# Shaping a minibinder for a Pseudomonas PilZ domain protein

A glutamate interrupts a run of valines and isoleucines along one strand of the target, a PilZ domain-containing protein from Pseudomonas. That strand, its neighbours and two histidine-bearing loops form the site for a 67-residue helical minibinder.

Target sequence: MSQTYQGTASVLLASRHLGVEPDECLNENVTVRLSESGTPTIARLEVDQPVQWPGHANHVEVRLPDGSVVKGVIVEINRQAEHAAWLTFSLDD

Starting binder: QKFETIEEMEKFMEKEGKKYYERSENLYYYYEHFVNLRNKGASDKMLREEFEEFYSVYRIFMRLLAQ

Backbone model:
Amino acid sequence: MSQTYQGTASVLLASRHLGVEPDECLNENVTVRLSESGTPTIARLEVDQPVQWPGHANHVEVRLPDGSVVKGVIVEINRQAEHAAWLTFSLDD
Amino acid sequence: QKFETIEEMEKFMEKEGKKYYERSENLYYYYEHFVNLRNKGASDKMLREEFEEFYSVYRIFMRLLAQ
């Protein structure tokens, strides 16, 4: 099943590695496009504005205006463009 | 592919993380963290746990790449 959201969201990017203090960057009011598809379910998050990244980011949480949260382990990161990035992540329960 | 030693795991992570770095830097992060844990004297159990986190991501990445 594929689902797509476009609008504002809170985006938390985190570095969560074994034996190390986690590092988190919370980005409020981010314009995003979030889509889910695949088996197992993979999500793609696109942002069209600069966001703050922790070093070695490996986890993302997207909080939508209705209070729902979509989160998981980052699989791919692409931030080649100065003001745009996308990432894919594997959804948590 | 089977991995029996910490050295084999580390070499695999280094090779694949460097190989795919331009497409996605994320795999290389696991290699760097693995080395940091080893340098801090982490147990073999902890190092194997970090490798398993890498490998779970690696398998998904490889599937997406094949599409």

Every structure and outcome here is computed, and none has been checked by experiment.

At the start, binder residues 23 to 26 meet the target around Ile74 to Arg79. Helix 2 faces the loops carrying target His17 and His56, while helix 3 covers target Pro40, Ile42, Val75 and Glu76. Each candidate mutates the current lead, initially the starting binder. Residues belong to the binder unless marked as the target's.

## Candidate 1

Do Val57→Tyr and Arg63→Thr help or harm binding? They are predicted to harm it.

In helix 3, Tyr57 packs against target Val73 and Val75 and hydrogen-bonds to the target Ile74 backbone, all of which valine only grazes. Thr63 keeps arginine's contact with target Pro40. However, Asn26 trades its bond to target Ile74 for one to target Ala57, and Glu25 and Glu32 lose polar contacts. The bulky ring may shift helix 2.

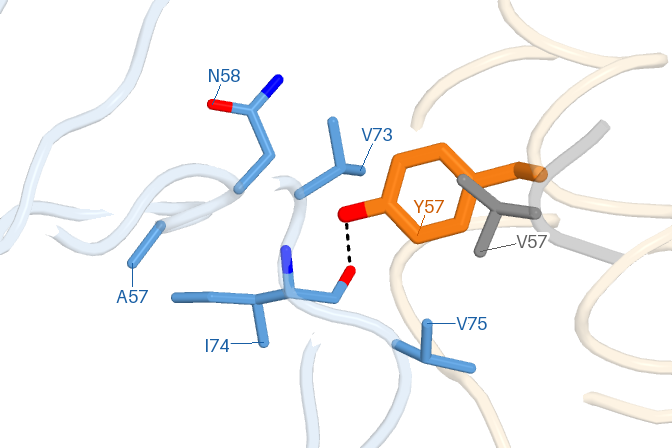
Val57→Tyr near target Val73, Ile74 and Val75, with the old side chain gray, the new one orange and target residues blue. Throughout, dashed lines are the polar contacts of just the one model drawn; the text follows the consensus of the predictions, so the two can differ.

## Candidate 2

How do Ile60→Met and Phe61→Ala change binding? They leave predicted binding about as it is, and the lead stays.

Met60 keeps the contact with target Val75 and reaches target Ser90, while Ala61 gives up phenylalanine's packing against target Glu76. These helix 3 changes may cancel, or each may matter little.

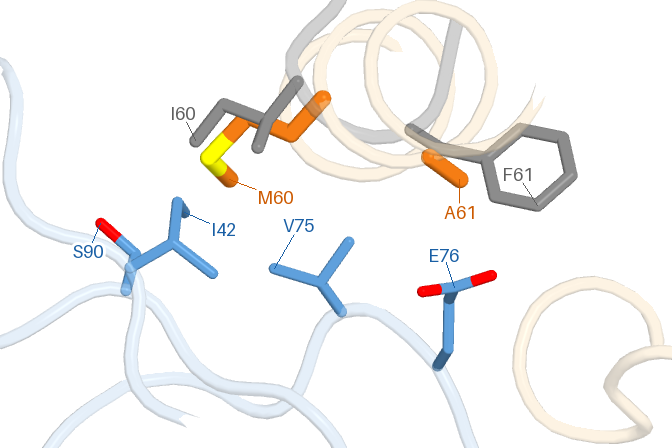
Ile60→Met and Phe61→Ala beside target Ile42, Val75, Glu76 and Ser90.

## Candidate 3

How would His33→Asn and Ser56→Lys change the interaction? They would be expected to strengthen it, and this becomes the current lead.

In helix 2, Asn33 preserves histidine's contact with target His17 and its hydrogen bond to the target Leu18 backbone, but leaves target Val20. Tyr30 gains a bond to target Asn58, and Glu50 settles against target Leu18. Position 56 makes no lasting contact either way, so the likelier explanation is that a smaller polar residue fits this loop better.

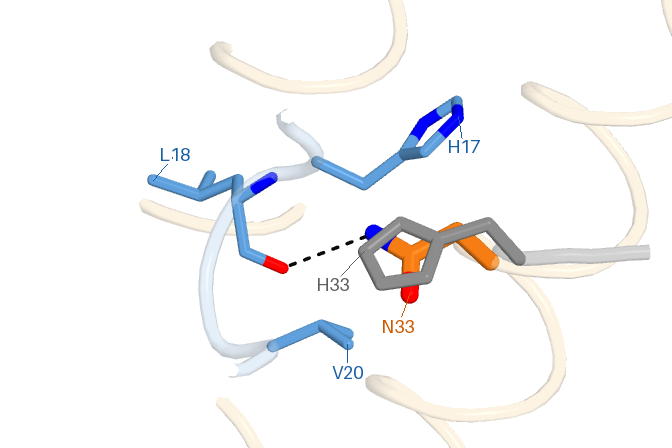
His33→Asn beside target His17, Leu18 and Val20.

## Candidate 4

Would Glu25→Gln and Arg63→Lys be a gain or a loss for binding? A predicted loss.

Neutral Gln25 cannot keep the salt bridge to target Arg79, and its packing against target Ile77 fades. Lys63 loses touch with target Pro40. Nothing replaces these contacts, though the cost cannot be divided between the mutations.

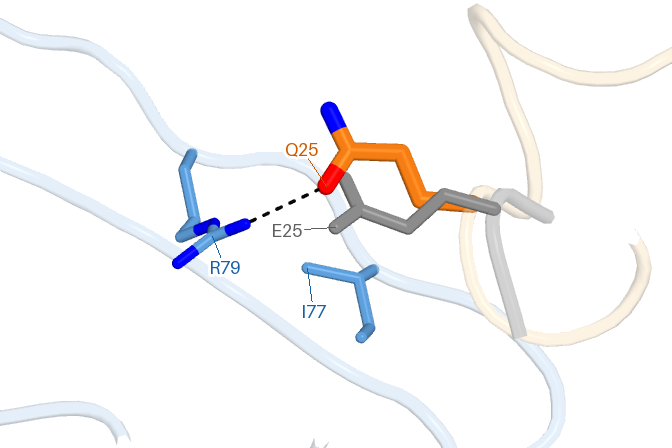
Glu25→Gln with target Ile77 and Arg79.

## Candidate 5

After Glu22→Asp and Asn26→Trp, does the binder bind more or less avidly? Far less avidly, by prediction.

Trp26 rests on target Ile77 in place of asparagine's bond to the target Ile74 backbone, and Ser24 loses its bond to the target Val75 backbone. Asp22 gives up only a faint contact. The large indole probably keeps the start of helix 2 from seating against the strand.

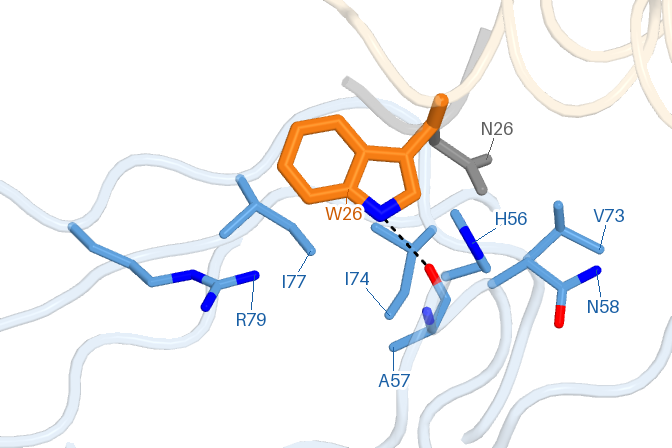
Asn26→Trp among target His56, Ala57, Ile74 and Ile77.

## Candidate 6

Do Lys2→Glu and Asn33→His help or harm? They harm modelled binding.

Position 2 stays off the interface. His33 regains target Val20 and keeps the backbone bond, but Glu50 comes away from target Leu18. Since Lys56 is still present, this reversal supports Asn33 as the source of candidate 3's gain.

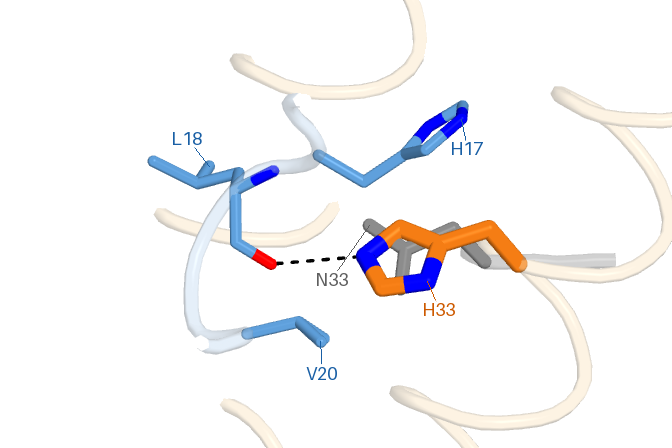
Asn33→His beside target His17, Leu18 and Val20.

## Candidate 7

What do Met46→Val and Phe61→Val do to binding? They boost it in the prediction, and both carry forward.

Val46 packs against target Leu18 as methionine does. Val61 only brushes target Val75, whereas phenylalanine covers both that residue and target Glu76. Val57 now meets target Val75, Tyr29 meets target His17, and Asn26 switches its backbone partner from target Ile74 to Ala57. Smaller helix 3 side chains may let the binder resettle. Glu25 loses its salt bridge, so that pairing is evidently dispensable here.

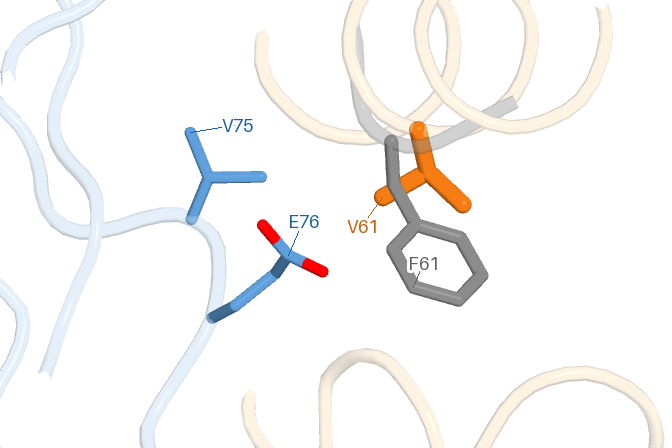
Phe61→Val with target Val75 and Glu76.

## Candidate 8

How would Arg23→Lys and Val61→Tyr alter the interaction? They are predicted to weaken it.

At the end of helix 1, Lys23 exchanges arginine's salt bridge to target Glu76 for a main-chain bond with target Ile77. Tyr61 covers target Val75 and Glu76. Glu25 and Asn26 recover their earlier contacts, while Tyr29 leaves target His17 and Ile60 leaves target Ile42. The pair seems to undo part of the previous resettling.

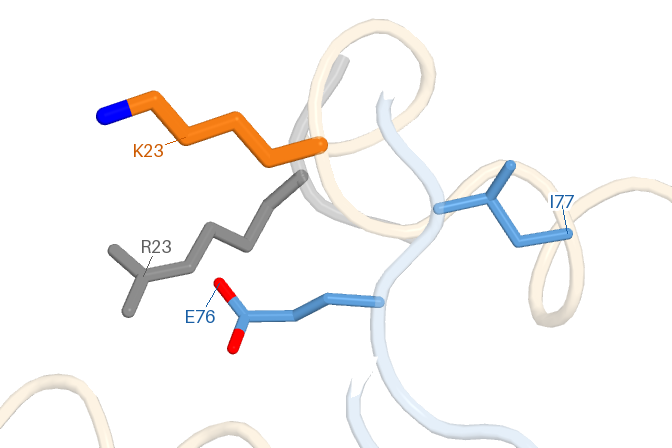
Arg23→Lys with target Glu76 and Ile77.

## Candidate 9

Would Arg23→Glu and Glu25→Pro be a gain or a loss? A gain in computed binding, making this the current lead.

Glu23 also gives up the salt bridge to target Glu76 and bonds, backbone to backbone, with target Ile77. Pro25 packs against that isoleucine, whereas Glu25 in the previous lead has no stable partner. Proline often suits a helix's first turn, so it may steady this corner while supplying a nonpolar surface.

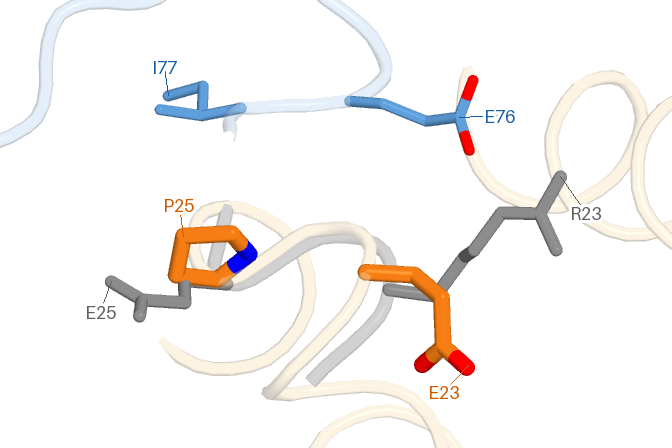
Arg23→Glu and Glu25→Pro with target Glu76 and Ile77.

## Candidate 10

After Tyr29→Leu and Leu64→Tyr, is binding more or less avid? Far less avid, the prediction suggests.

In the current lead, Tyr29 lies against target His17 and His56, and Leu64 against target Glu76. The candidate cannot be placed reliably on the target, so there are no new contacts to interpret. Losing the ring at 29 and adding bulk at 64 are both possible causes.

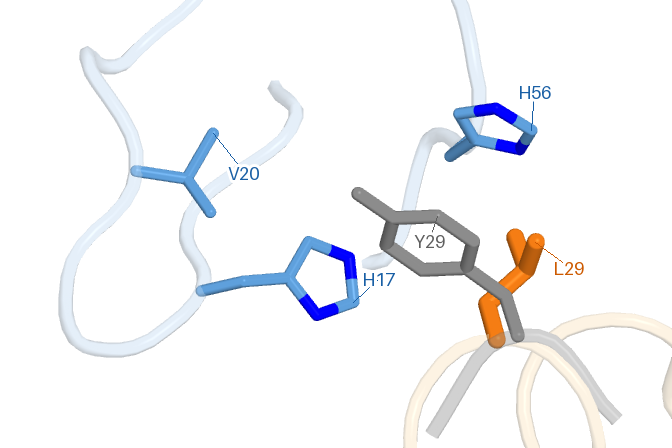
Tyr29→Leu with target His17, Val20 and His56.

## Candidate 11

Do Val46→Met and Glu50→Val help or harm? Neither, really: predicted binding is similar, and the lead stays.

Val50 closes on target Leu18, which glutamate only skims, but Met46 and Leu37 loosen their hold on it. Packing around this leucine appears to be merely redistributed.

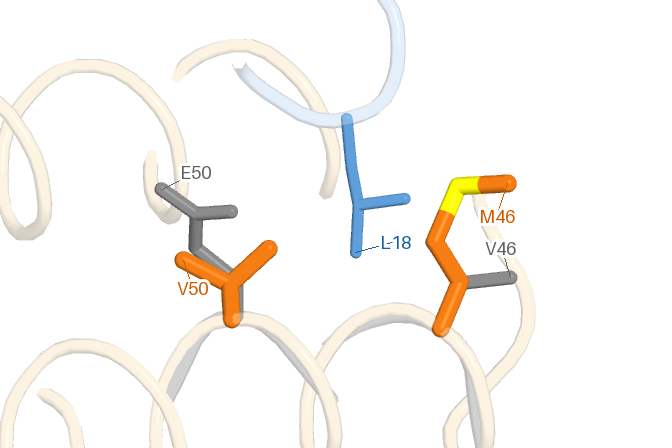
Val46→Met and Glu50→Val around target Leu18.

## Candidate 12

How do Ser24→Asn and Glu50→Val change binding? They erode it in the model.

In the loop before helix 2, Asn24 keeps serine's bond to the target Val75 backbone and adds one to target Ile74, but Pro25 leaves target Ile77. Val50 again packs against target Leu18 as Leu37 and Val46 withdraw. Because candidate 11 tolerates Val50, suspicion falls on the larger residue at 24, although position 46 differs too.

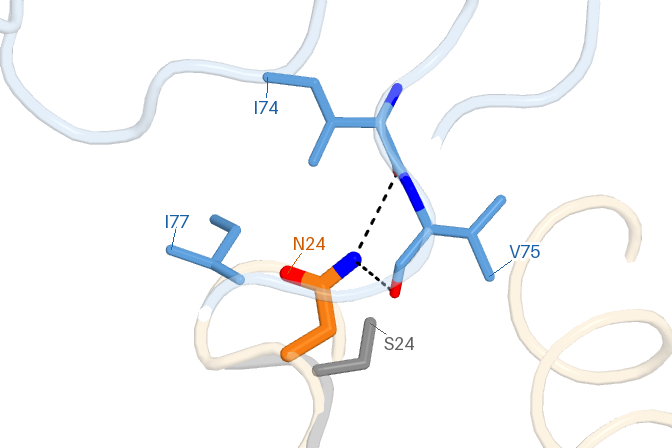
Ser24→Asn with target Ile74, Val75 and Ile77.

## Candidate 13

How would Asn26→Gly and Ile60→Met change the interaction? They would be expected to weaken it greatly.

Gly26 makes a main-chain bond to target Ile74 in place of asparagine's bond to target Ala57, and Tyr29 and Tyr30 both leave target His17. Met60 keeps isoleucine's contacts and adds target Pro40. Since candidate 2 tolerates Met60, glycine is the likelier cause, lacking the side-chain amide and tending to loosen helices.

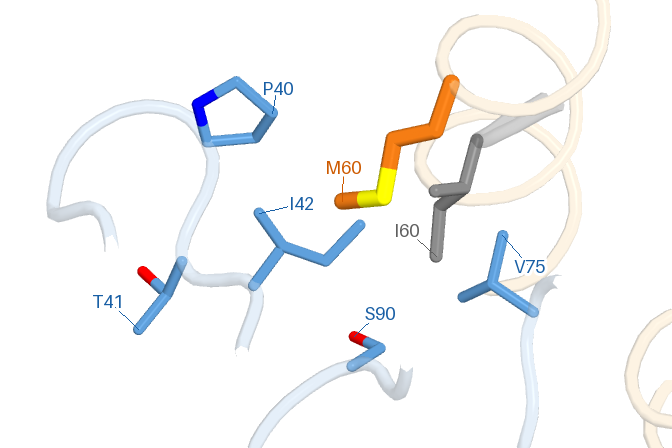
Ile60→Met among target Pro40, Ile42 and Val75.

## Candidate 14

Would Glu23→Arg and Tyr29→Gly be a gain or a loss? A loss for predicted binding.

Arg23 restores the salt bridge to target Glu76 and keeps the main-chain bond. Gly29, however, scarcely reaches target His17 and His56, and Asn26 switches from target Ala57 back to Ile74. As in candidate 10, the missing aromatic ring is a plausible cause.

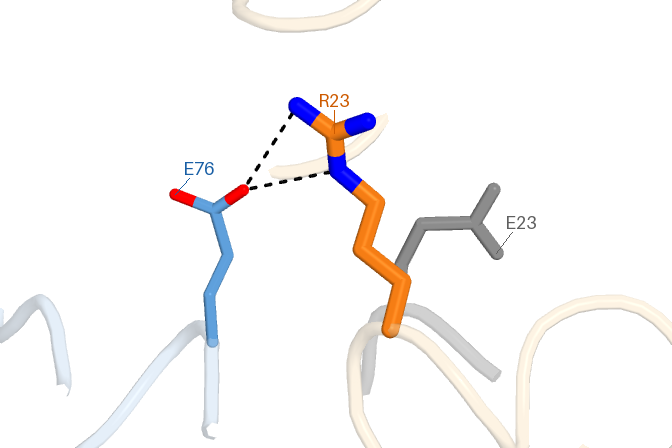
Glu23→Arg with target Glu76.

## Candidate 15

After Glu23→Tyr and Asn33→Phe, does the binder hold on more or less avidly? Much less avidly, as modelled.

Phe33 contacts target His17, Val20 and His56, but its ring cannot hydrogen-bond to the target Leu18 backbone. Tyr23 bonds to target Glu76 and loses the main-chain link to target Ile77. The added packing apparently cannot make up for those backbone bonds.

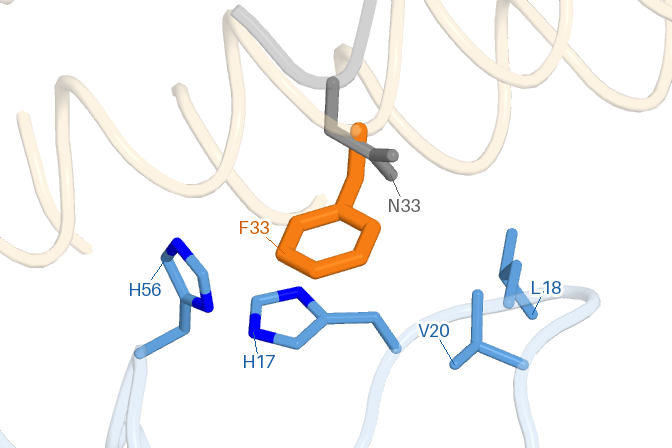
Asn33→Phe among target His17, Leu18, Val20 and His56.

## Candidate 16

Do Ile60→Phe and Leu64→Asp help or harm? They harm computed binding.

Phe60 retains target Ile42 and Val75 and adds target Ser90. Asp64 replaces leucine's packing against target Glu76 with a nearby negative charge, making repulsion a likely contributor. Pro25 also slips off target Ile77.

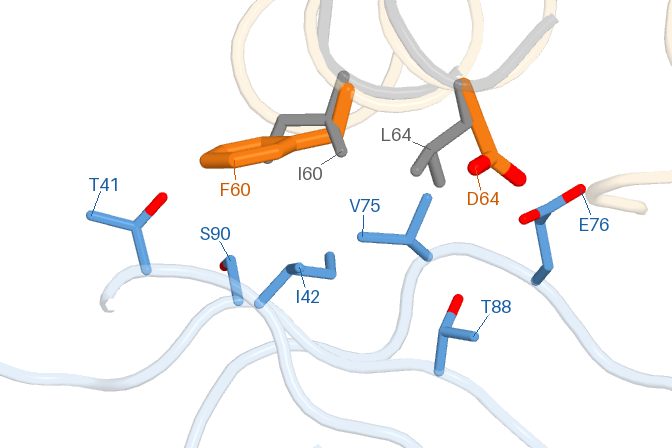
Ile60→Phe and Leu64→Asp near target Ile42, Val75, Glu76 and Ser90.

## Candidate 17

What do Asn26→Gln and Glu49→Leu do to binding? They are predicted to erode it.

Gln26 drops the bond to target Ala57, packs against target Asn58 and Ile74, and bonds to the backbone of target Ile74 and Val75. Position 49 only grazes target Leu18 either way. These richer contacts do not explain the decline, though the longer amide may fit less comfortably.

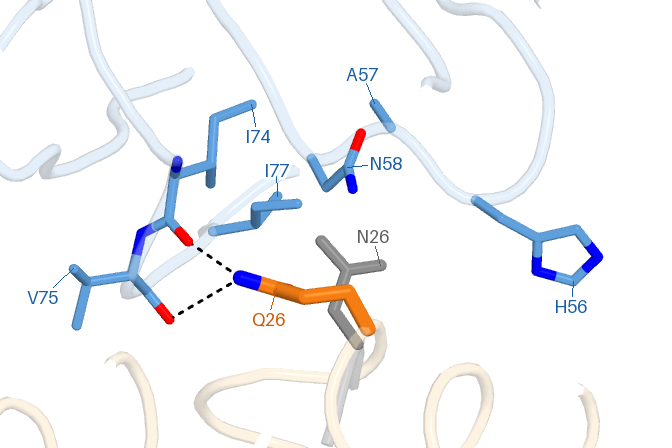
Asn26→Gln among target Ala57, Asn58, Ile74 and Val75.

## Candidate 18

How would Leu37→Val and Glu50→Thr affect the interaction? They would weaken it sharply, by prediction.

On helix 2, the shorter Val37 hardly reaches target Leu18, which leucine packs against, and position 50 remains marginal. Across the interface, Glu23, Ser24 and Pro25 all lose their contacts with the target strand. Poorer support at the loop may tilt the whole binder.

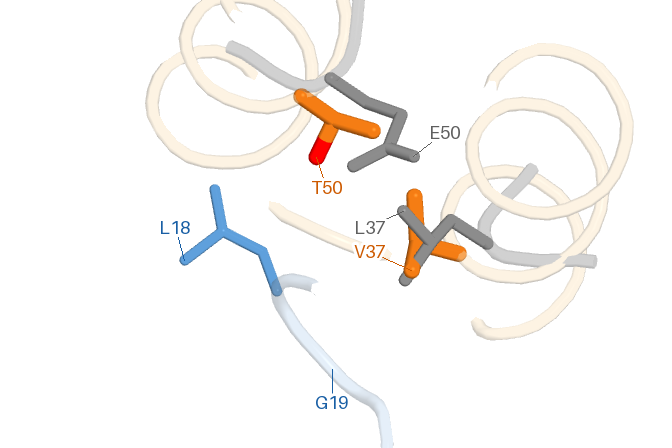
Leu37→Val and Glu50→Thr near target Leu18 and Gly19.

## Candidate 19

Would Glu23→Arg and Val61→Phe be a gain or a loss? Neither one in predicted binding, so the lead stays.

Arg23 adds the salt bridge to target Glu76 while keeping its main-chain bond, and Phe61 covers target Val75 and Glu76. Meanwhile, Tyr29 and Tyr30 leave target His17, and Asn26 switches from target Ala57 to Ile74. Gains on the strand seem to be offset at the loops.

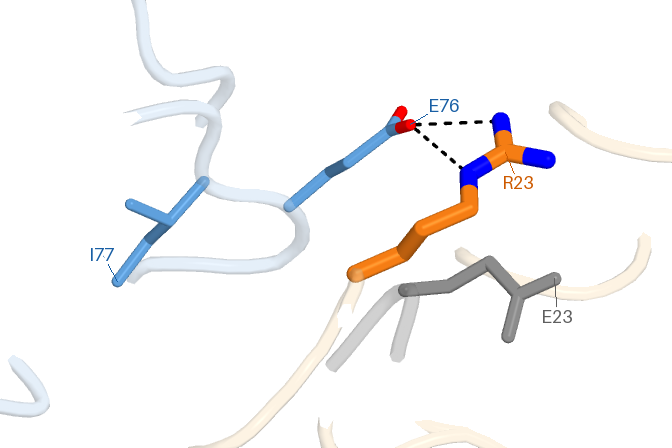
Glu23→Arg with target Glu76 and Ile77.

## What this target wants

The best design overall is candidate 9: QKFETIEEMEKFMEKEGKKYYEESPNLYYYYENFVNLRNKGASDKVLREEFEEFYKVYRIVMRLLAQ

It carries Arg23→Glu, Glu25→Pro, His33→Asn, Met46→Val, Ser56→Lys and Phe61→Val. Its interface is modelled with confidence, and its predicted binding is far better than the starting binder's.

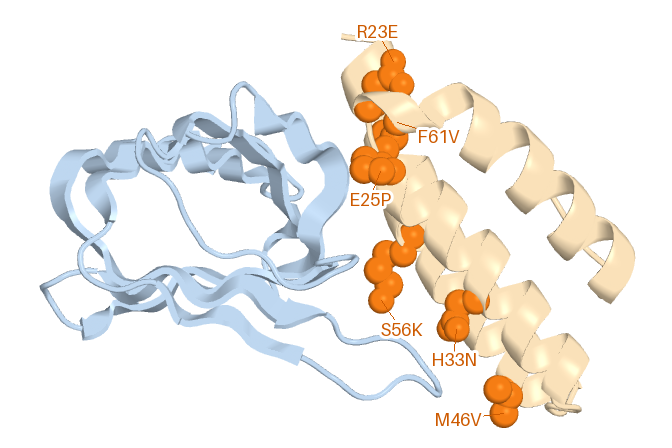
The final complex, with the target pale blue, the binder pale orange and side chains that differ from the start as orange spheres.

The predictions favor hydrogen bonds to the target's backbone: from the main chain at 23 to target Ile77, Ser24 to target Val75, Asn26 to target Ala57, and Asn33 to target Leu18. Compact polar side chains suit 24, 26 and 33, while the starting salt bridges appear dispensable.

Around those bonds, they favor tyrosines at 29 and 30 against the target's histidine loops, proline at 25 against target Ile77, and aliphatic residues at 37 and 46 around target Leu18. Nonpolar residues at 57, 60 and 64 cover target Ile42, Val75 and Glu76, and valine suffices at 61.

Because the mutations come in pairs, single-position lessons remain inferences. Still, the predictions argue against replacing Asn26 or Tyr29, enlarging 24, shortening 37, placing a ring at 33 or 57, or putting an acid at 64. They favor keeping the binder seated on both strand and loops over adding contacts at either one.